# Substitutions in a minibinder against Streptomyces oceani MutT

The surface this binder covers on the DNA mismatch repair protein MutT from Streptomyces oceani is a stretch of largely hydrophobic strands, bordered by loops and the start of a helix. The binder is a 93-residue minibinder. All structures here are predicted, and every statement about binding is computed from them rather than measured.

Target sequence: MVAAVIAHDTARRRVALVQRAHGARFAPGLWDLPGGKRESYESVAATAIRELREETGLLVDSGNLELAHVIHGARGVDAPTSYLTVVFATYDWSGELSNREPEKHAQARWMPTDALPPEFVPSTGGALRQHLRGQRPSFALRGWDAEA

Starting binder: DDDDDDYDDEEEEDEDDDFFYLNPAEFADELPFLYDDMSQFTGFHKLFKIVVQDFIDILEKYIEKTGDDEYSEEIKELKELYKKVEKEEKKSQ

Here is the predicted structure of the unmutated complex.
């Protein structure tokens, strides 16, 4: 299970993004939301907070997380394996955004909401677009039949 | 560092498609935890019902296509979970 965070600075119309390392196995060089896998005995919200801090240095209290989106990915009917990504949004954090995991990420940046990079992980990119349209909370199914 | 170090296709490619995916039994086991963990978030019950139903539909299609009923116990558990969530959602009205 994966947790991700939309840290959304509405006053400056920007969101915190990370660029996956160009040598990454999954989606090399694509932009993504900060996030990662849930550890055993860790709540989904705690995963989101931990990964955001570890990757960007941004600090969020759990009371400032809102549910934004859920992604259910399935690998098709021949191998009915699945994953979940829970996407939170926050409008209230402390700390300064930086690239705290340079081996995993090429960059960590504030990006304008009206000029998002097109080279984006499709699943989390869809979540971000739904959030920016004000569709809250929303859901996406992604499967082996889904494009990219 | 041997003379046969030119193997590249075994290093990183073999498992990457699968590192986020769980088999149906593993995924079904995660859903009760997710429900308990996330039930305080506004809108969660509705989205969770969609996830559970979507997973039931995938497993039923798998059985229909393959004739393999390996996951019939998981389907039963998921249907019970769906009913639990419906009961909790109505209680919160």

Each mutant is compared with the parent sequence, meaning the best design up to that point. Substitutions come in groups, so any explanation resting on one of them is an inference.

## The central strands and their borders

Predicted engagement of the target by the D16T+L31K+V51Q mutant wanes sharply. In the parent sequence, binder V51 sits against target L84 and F139, binder L31 grazes that same leucine, and binder D16 has no stable partner. The mutant cannot be placed reliably, so its contacts are unknown. Bringing a charge and a polar amide to a greasy patch is a plausible cause.

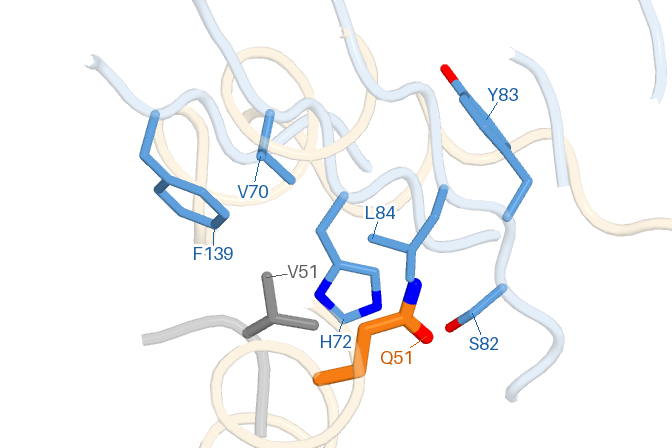
V51Q laid onto the parent's pose near target L84 and F139, with the old side chain gray, the new one orange and target residues blue. The close-ups each come from a single predicted structure, whose polar contacts are dashed; the discussion ignores those that don't recur across predictions.

After D37V+F44I+I50L, the computed affinity is much lower. Binder D37 hydrogen-bonds to the backbone of target V44; valine touches target V44 and F88, but its side chain cannot make that bond. Binder I44 loses the phenylalanine's contact with target L67, while binder L50 still meets target F139. The pose shifts, and binder M38 comes away from target V44 and F88.

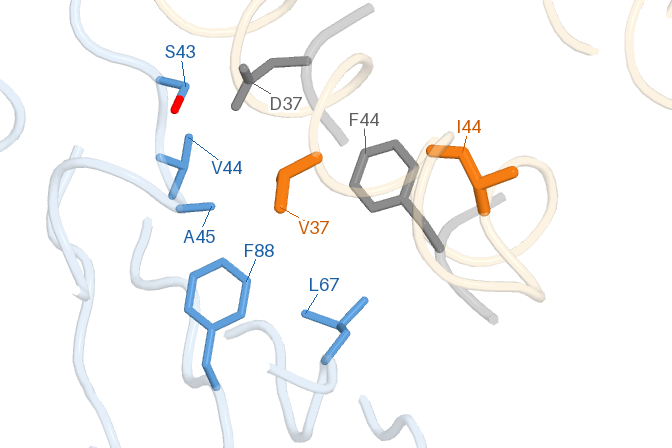
D37V and F44I with target S43, V44, L67 and F88.

Under F27L+L47W+D54N, the modelled affinity moves steeply downward. Binder F27 spans target H72, S82, Y83 and L84, whereas leucine only brushes the first two. Tryptophan at binder position 47 keeps target V70 but trades P137 and S138 for L67 and F139. Binder N54 reaches target W144 but lacks the aspartate's hydrogen bond to target H72. Any of these changes could contribute.

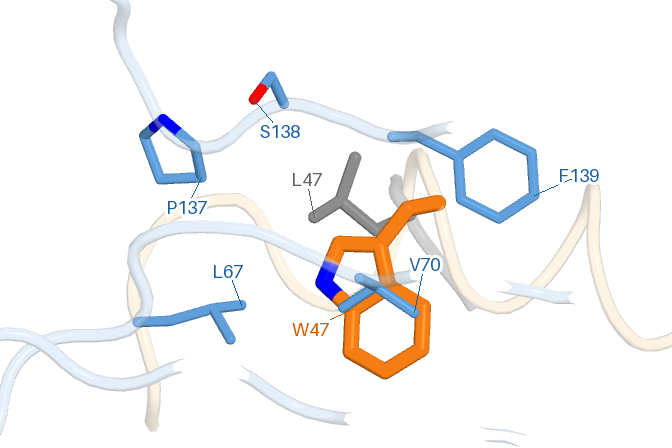
L47W among target L67, V70, P137, S138 and F139.

With D16Q+M38F+T42E in place, the binder is predicted to hold the target far more loosely. The flexible binder M38 lies against target V44 and F88, while the stiffer phenylalanine meets target L67 and V86 instead. Binder Q16 and E42 find no lasting partners. The binder moves and its F44 loses target L67, suggesting that the new ring disrupts neighbouring packing.

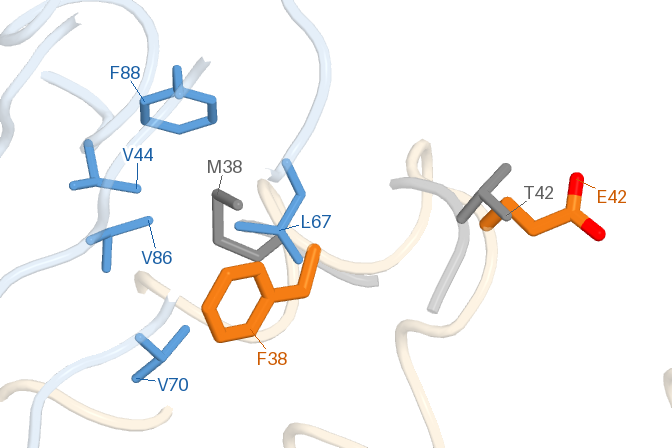
M38F and T42E with target V44, L67, V86 and F88.

## The flanking loops and the strand edge

Computed engagement by the F19I+G43L mutant falls a long way. Binder I19 retains target F26 and adds Y83. Binder L43 rests on target P137, which the glycine only skimmed. These contacts do not explain the loss, although the binder's loop may need glycine's backbone freedom.

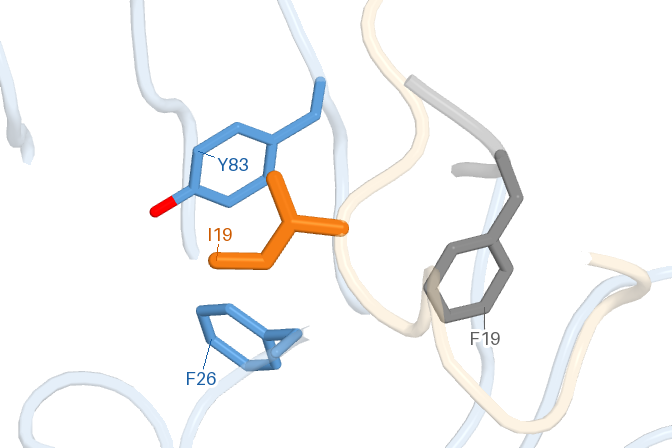
F19I near target F26 and Y83, with the old binder laid onto the new pose.

After Y21L+A28L+F44I, the expected affinity is far lower. Leucine at binder position 21 keeps target R75 and T81 through Y83 but gives up A74, and binder position 28 makes no steady contact either way. As in the earlier F44I mutant, binder position 44 loses target L67 and binder M38 loses target F88. The repetition suggests that isoleucine lacks the reach or shape needed here.

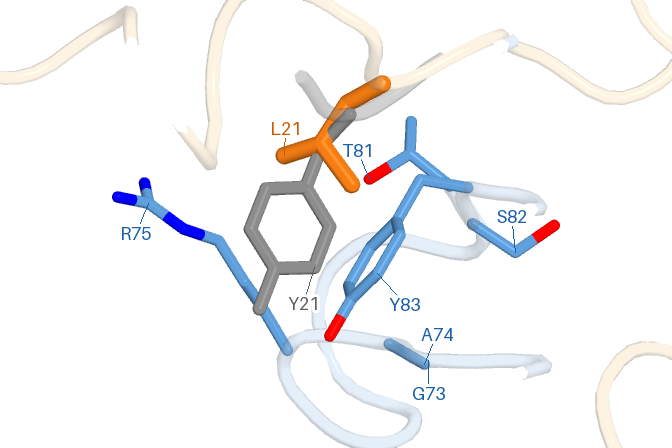
Y21L beside target A74, R75, T81, S82 and Y83.

Under Y62L+K65N, the predicted affinity moves downward. Binder L62 still touches target P80, as the tyrosine does. Binder K65, however, lies along target V77 and forms a salt bridge with target D78, and the short, neutral asparagine does neither. That may account for the decline, together with binder F27 losing target H72.

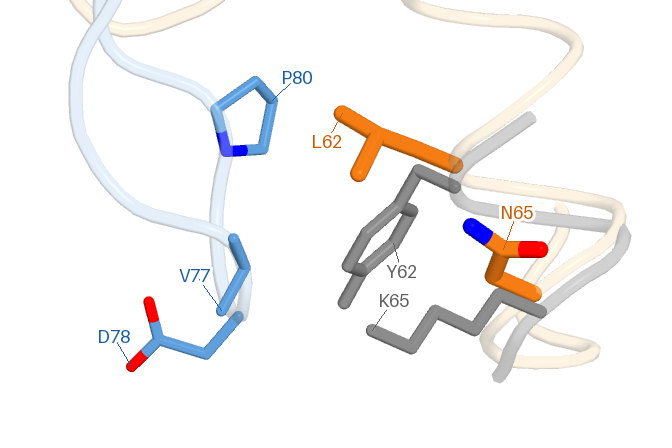
Y62L and K65N with target V77, D78 and P80.

Once it carries E12V+E30I+F41D, the binder is expected to bind much more loosely. In the parent sequence, binder E12 and E30 pair with target R25 and R38 respectively, and binder F41 nestles among target L65, L67 and F88. No trustworthy pose emerges for the mutant. Removing both salt bridges while offering a carboxylate to a hydrophobic site is probably costly.

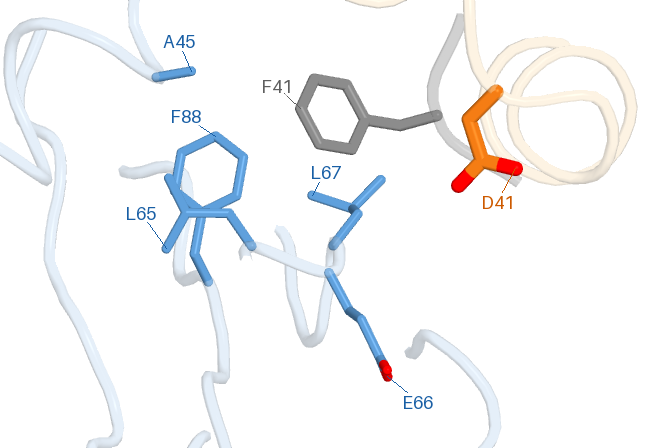
F41D with target L65, E66, L67 and F88.

## Along the binder's helices

Modelled engagement by the V51A+I58L mutant intensifies. Binder I58 touches only target P80, whereas leucine, branching farther from the backbone, also reaches target V77 and W144. The smaller binder A51 keeps target F139 and releases L84. Elsewhere, binder P24, F27 and L34 gain target T81, M1 and V44 respectively, while binder F20 leaves target K37. The pair may let the helices settle more snugly, and this mutant becomes the parent sequence.

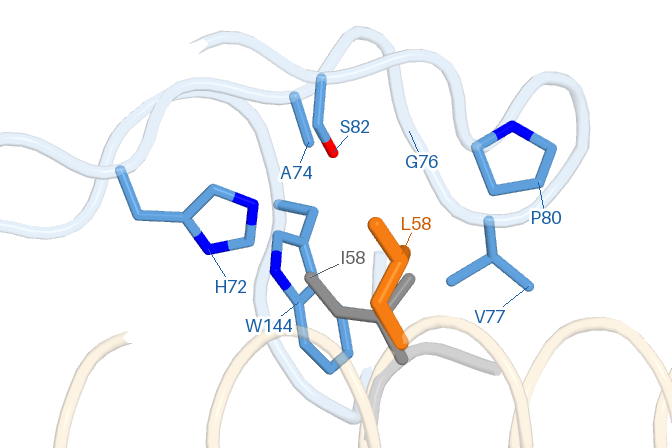
I58L with target V77, P80 and W144.

After L22N+E30D+D37E, the predicted affinity is higher. In the current parent, binder D37 only touches target S43. Glutamate also hydrogen-bonds to the backbone of target V44, perhaps because its extra length helps it reach the helix start, where free backbone amides suit a carboxylate. Binder D30 preserves the salt bridge to target R38.

Binder N22 gives up the leucine's backbone hydrogen bond to target S82, and the loop's contacts rearrange. Binder D18 gains a backbone hydrogen bond with target K37, binder F19 gains target V2 and Y83, and binder Y21 leaves target A74 and R75. All three substitutions are carried forward into the parent sequence.

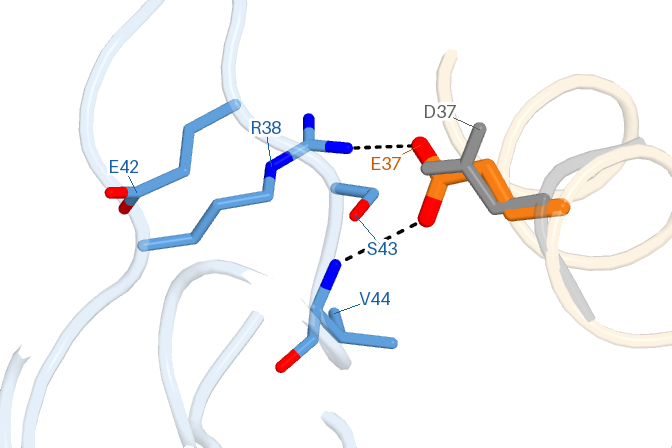
D37E with target R38, E42, S43 and V44.

## Aromatic contacts and the target's V77–P80 loop

Under F41I+K61V+Y62L, the computed affinity drops steeply. The parent's F41 covers target L65, E66, L67 and F88, its K61 lies against target V77 and W144, and its Y62 against target V77 and P80. The mutant's placement is too uncertain to read contacts from. All the replacements are hydrophobic but shorter, so reach may matter at these sites.

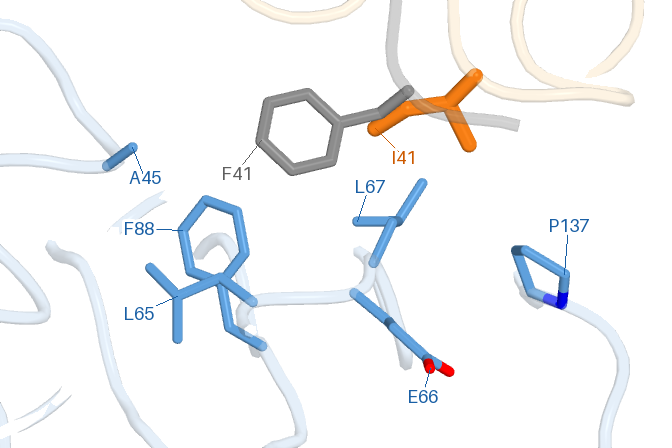
F41I with target L65, E66, L67 and F88.

With F20K+T42P+F55H, the binder is modelled as binding far more loosely. In this parent, binder F20 lies across target G73 through R75 and T81 through Y83, and lysine retains only Y83. Binder Y21 also loses its backbone hydrogen bond with target T81. Binder P42 stays as marginal as the threonine, and binder H55 adds a hydrogen bond to target S82, which apparently cannot make up for the lost loop packing.

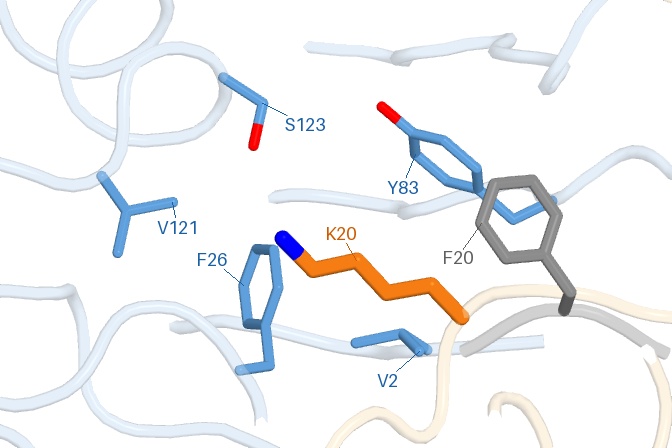
F20K near target V2, F26 and Y83, with the old binder laid onto the new pose.

Predicted engagement by the E12D+L31K+K61L mutant weakens greatly. Binder E12 hardly reaches target R25 in this parent, but binder L31 sits on target L84 and binder K61 on target V77 and W144. As with the earlier L31K mutant, no dependable complex is predicted. That casts suspicion on a charge beside target L84, though L31K is not tested alone.

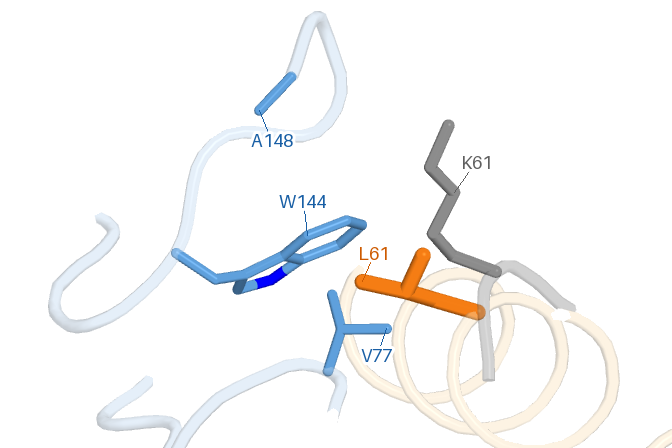
K61L laid onto the parent's pose near target V77, W144 and A148.

After F19M+L58R+Y62I, the modelled affinity is much lower. Binder M19 keeps target V2 and Y83. Binder R58 holds only target W144, losing the leucine's contacts with target V77 and P80, and binder I62 loses those same partners. The pose shifts, plausibly because this nonpolar part of the target loop is no longer well covered.

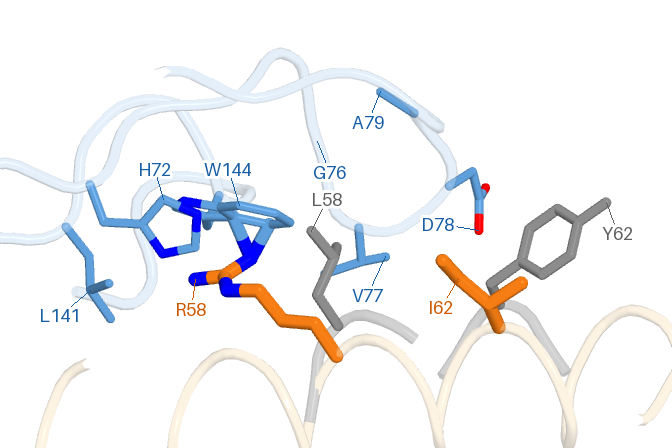
L58R and Y62I with target V77, D78, L141 and W144.

Under F20R+K61F, the expected affinity moves far downward. Binder F61 meets target V77 and W144, as the lysine does. Binder R20 keeps only target Y83 from the phenylalanine's broad footprint and brings a positive charge close to target R75. Together with the F20K mutant, this points to lost aromatic packing, possibly compounded by repulsion.

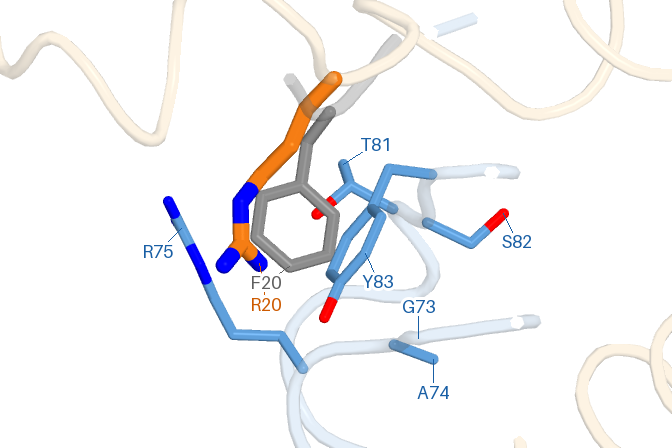
F20R with target G73, A74, R75, T81, S82 and Y83.

Once F41M+L47N+F55H is introduced, the binder is predicted to grip much more loosely. Binder M41 retains only target L67 of the ring's partners. Binder N47 exchanges target V70, P137 and S138 for F139, and binder H55 this time loses target S82. The binder changes position, probably reflecting poorer hydrophobic packing along the strands.

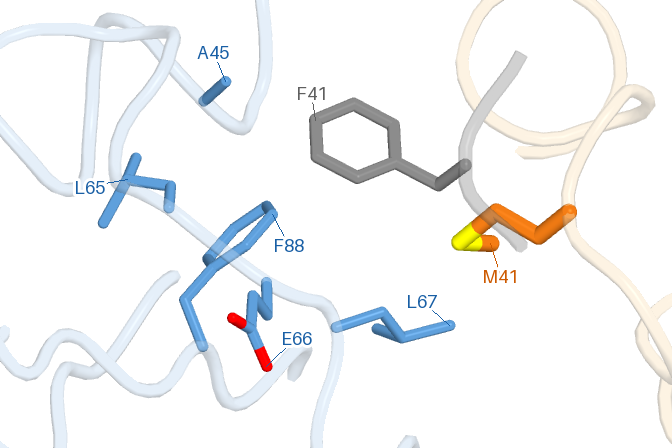
F41M with target A45, L65, E66, L67 and F88.

Computed engagement by the L59M+Y62I mutant wanes sharply. Binder L59 and Y62 both rest on target P80, with the tyrosine also covering target V77, and neither replacement keeps a stable contact. The pose shifts, and binder F20 loses target A74. Even these hydrophobic exchanges seem to spoil the fit around the target's proline.

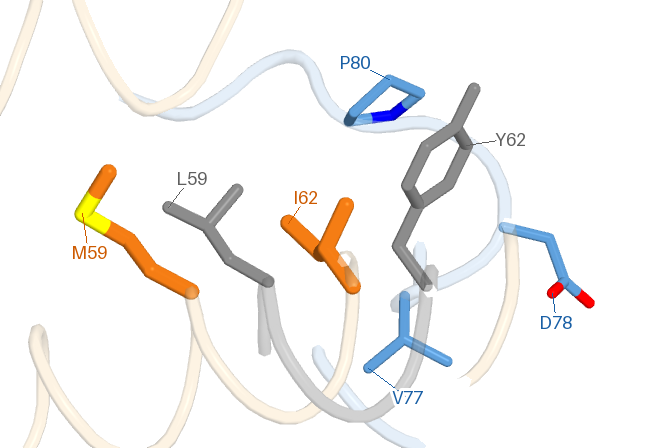
Y62I and L59M with target V77, D78 and P80.

## The whole interface

The best design combines V51A+I58L with L22N+E30D+D37E, and its predicted binding is far better than that of the starting binder.

Final binder: DDDDDDYDDEEEEDEDDDFFYNNPAEFADDLPFLYDEMSQFTGFHKLFKIAVQDFIDLLEKYIEKTGDDEYSEEIKELKELYKKVEKEEKKSQ

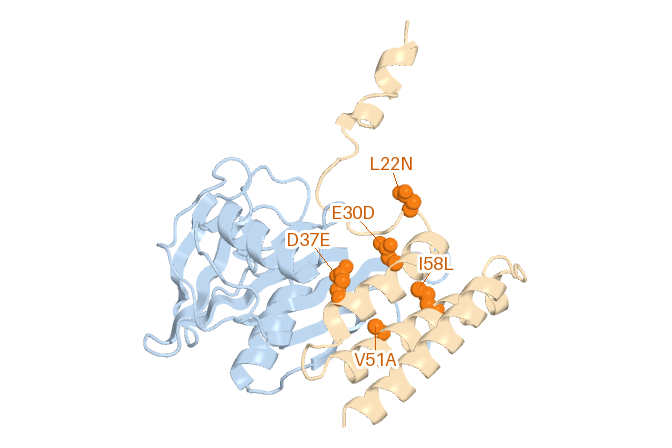
The final complex, with the target pale blue, the binder pale orange and side chains that differ from the start as orange spheres.

Over the target's strands, the predictions favor nonpolar side chains of particular shapes. Binder F27 and L31 cover target L84, binder M38 and F41 meet target F88, binder F44 rests on target L67, and binder L47 on target V70. Alanine is enough at binder position 51, at least alongside L58.

At the target's loops, they favor an aromatic ring at binder position 20, with binder Y21 making backbone hydrogen bonds to target T81 and S82. Binder L58, L59, K61 and Y62 enclose the patch formed by target V77, P80 and W144. Around the rim, they favor an acid at binder position 30 for target R38, glutamate at binder position 37 for the backbone of target V44, and lysine at binder position 65 for target D78.

Bearing in mind that no substitution is tested alone, the predictions argue against positive charge at binder positions 20, 31 and 58, against polar replacements at 41, 47 and 51, and against exchanging the binder's rings at 27, 41, 44 and 62 for aliphatic side chains.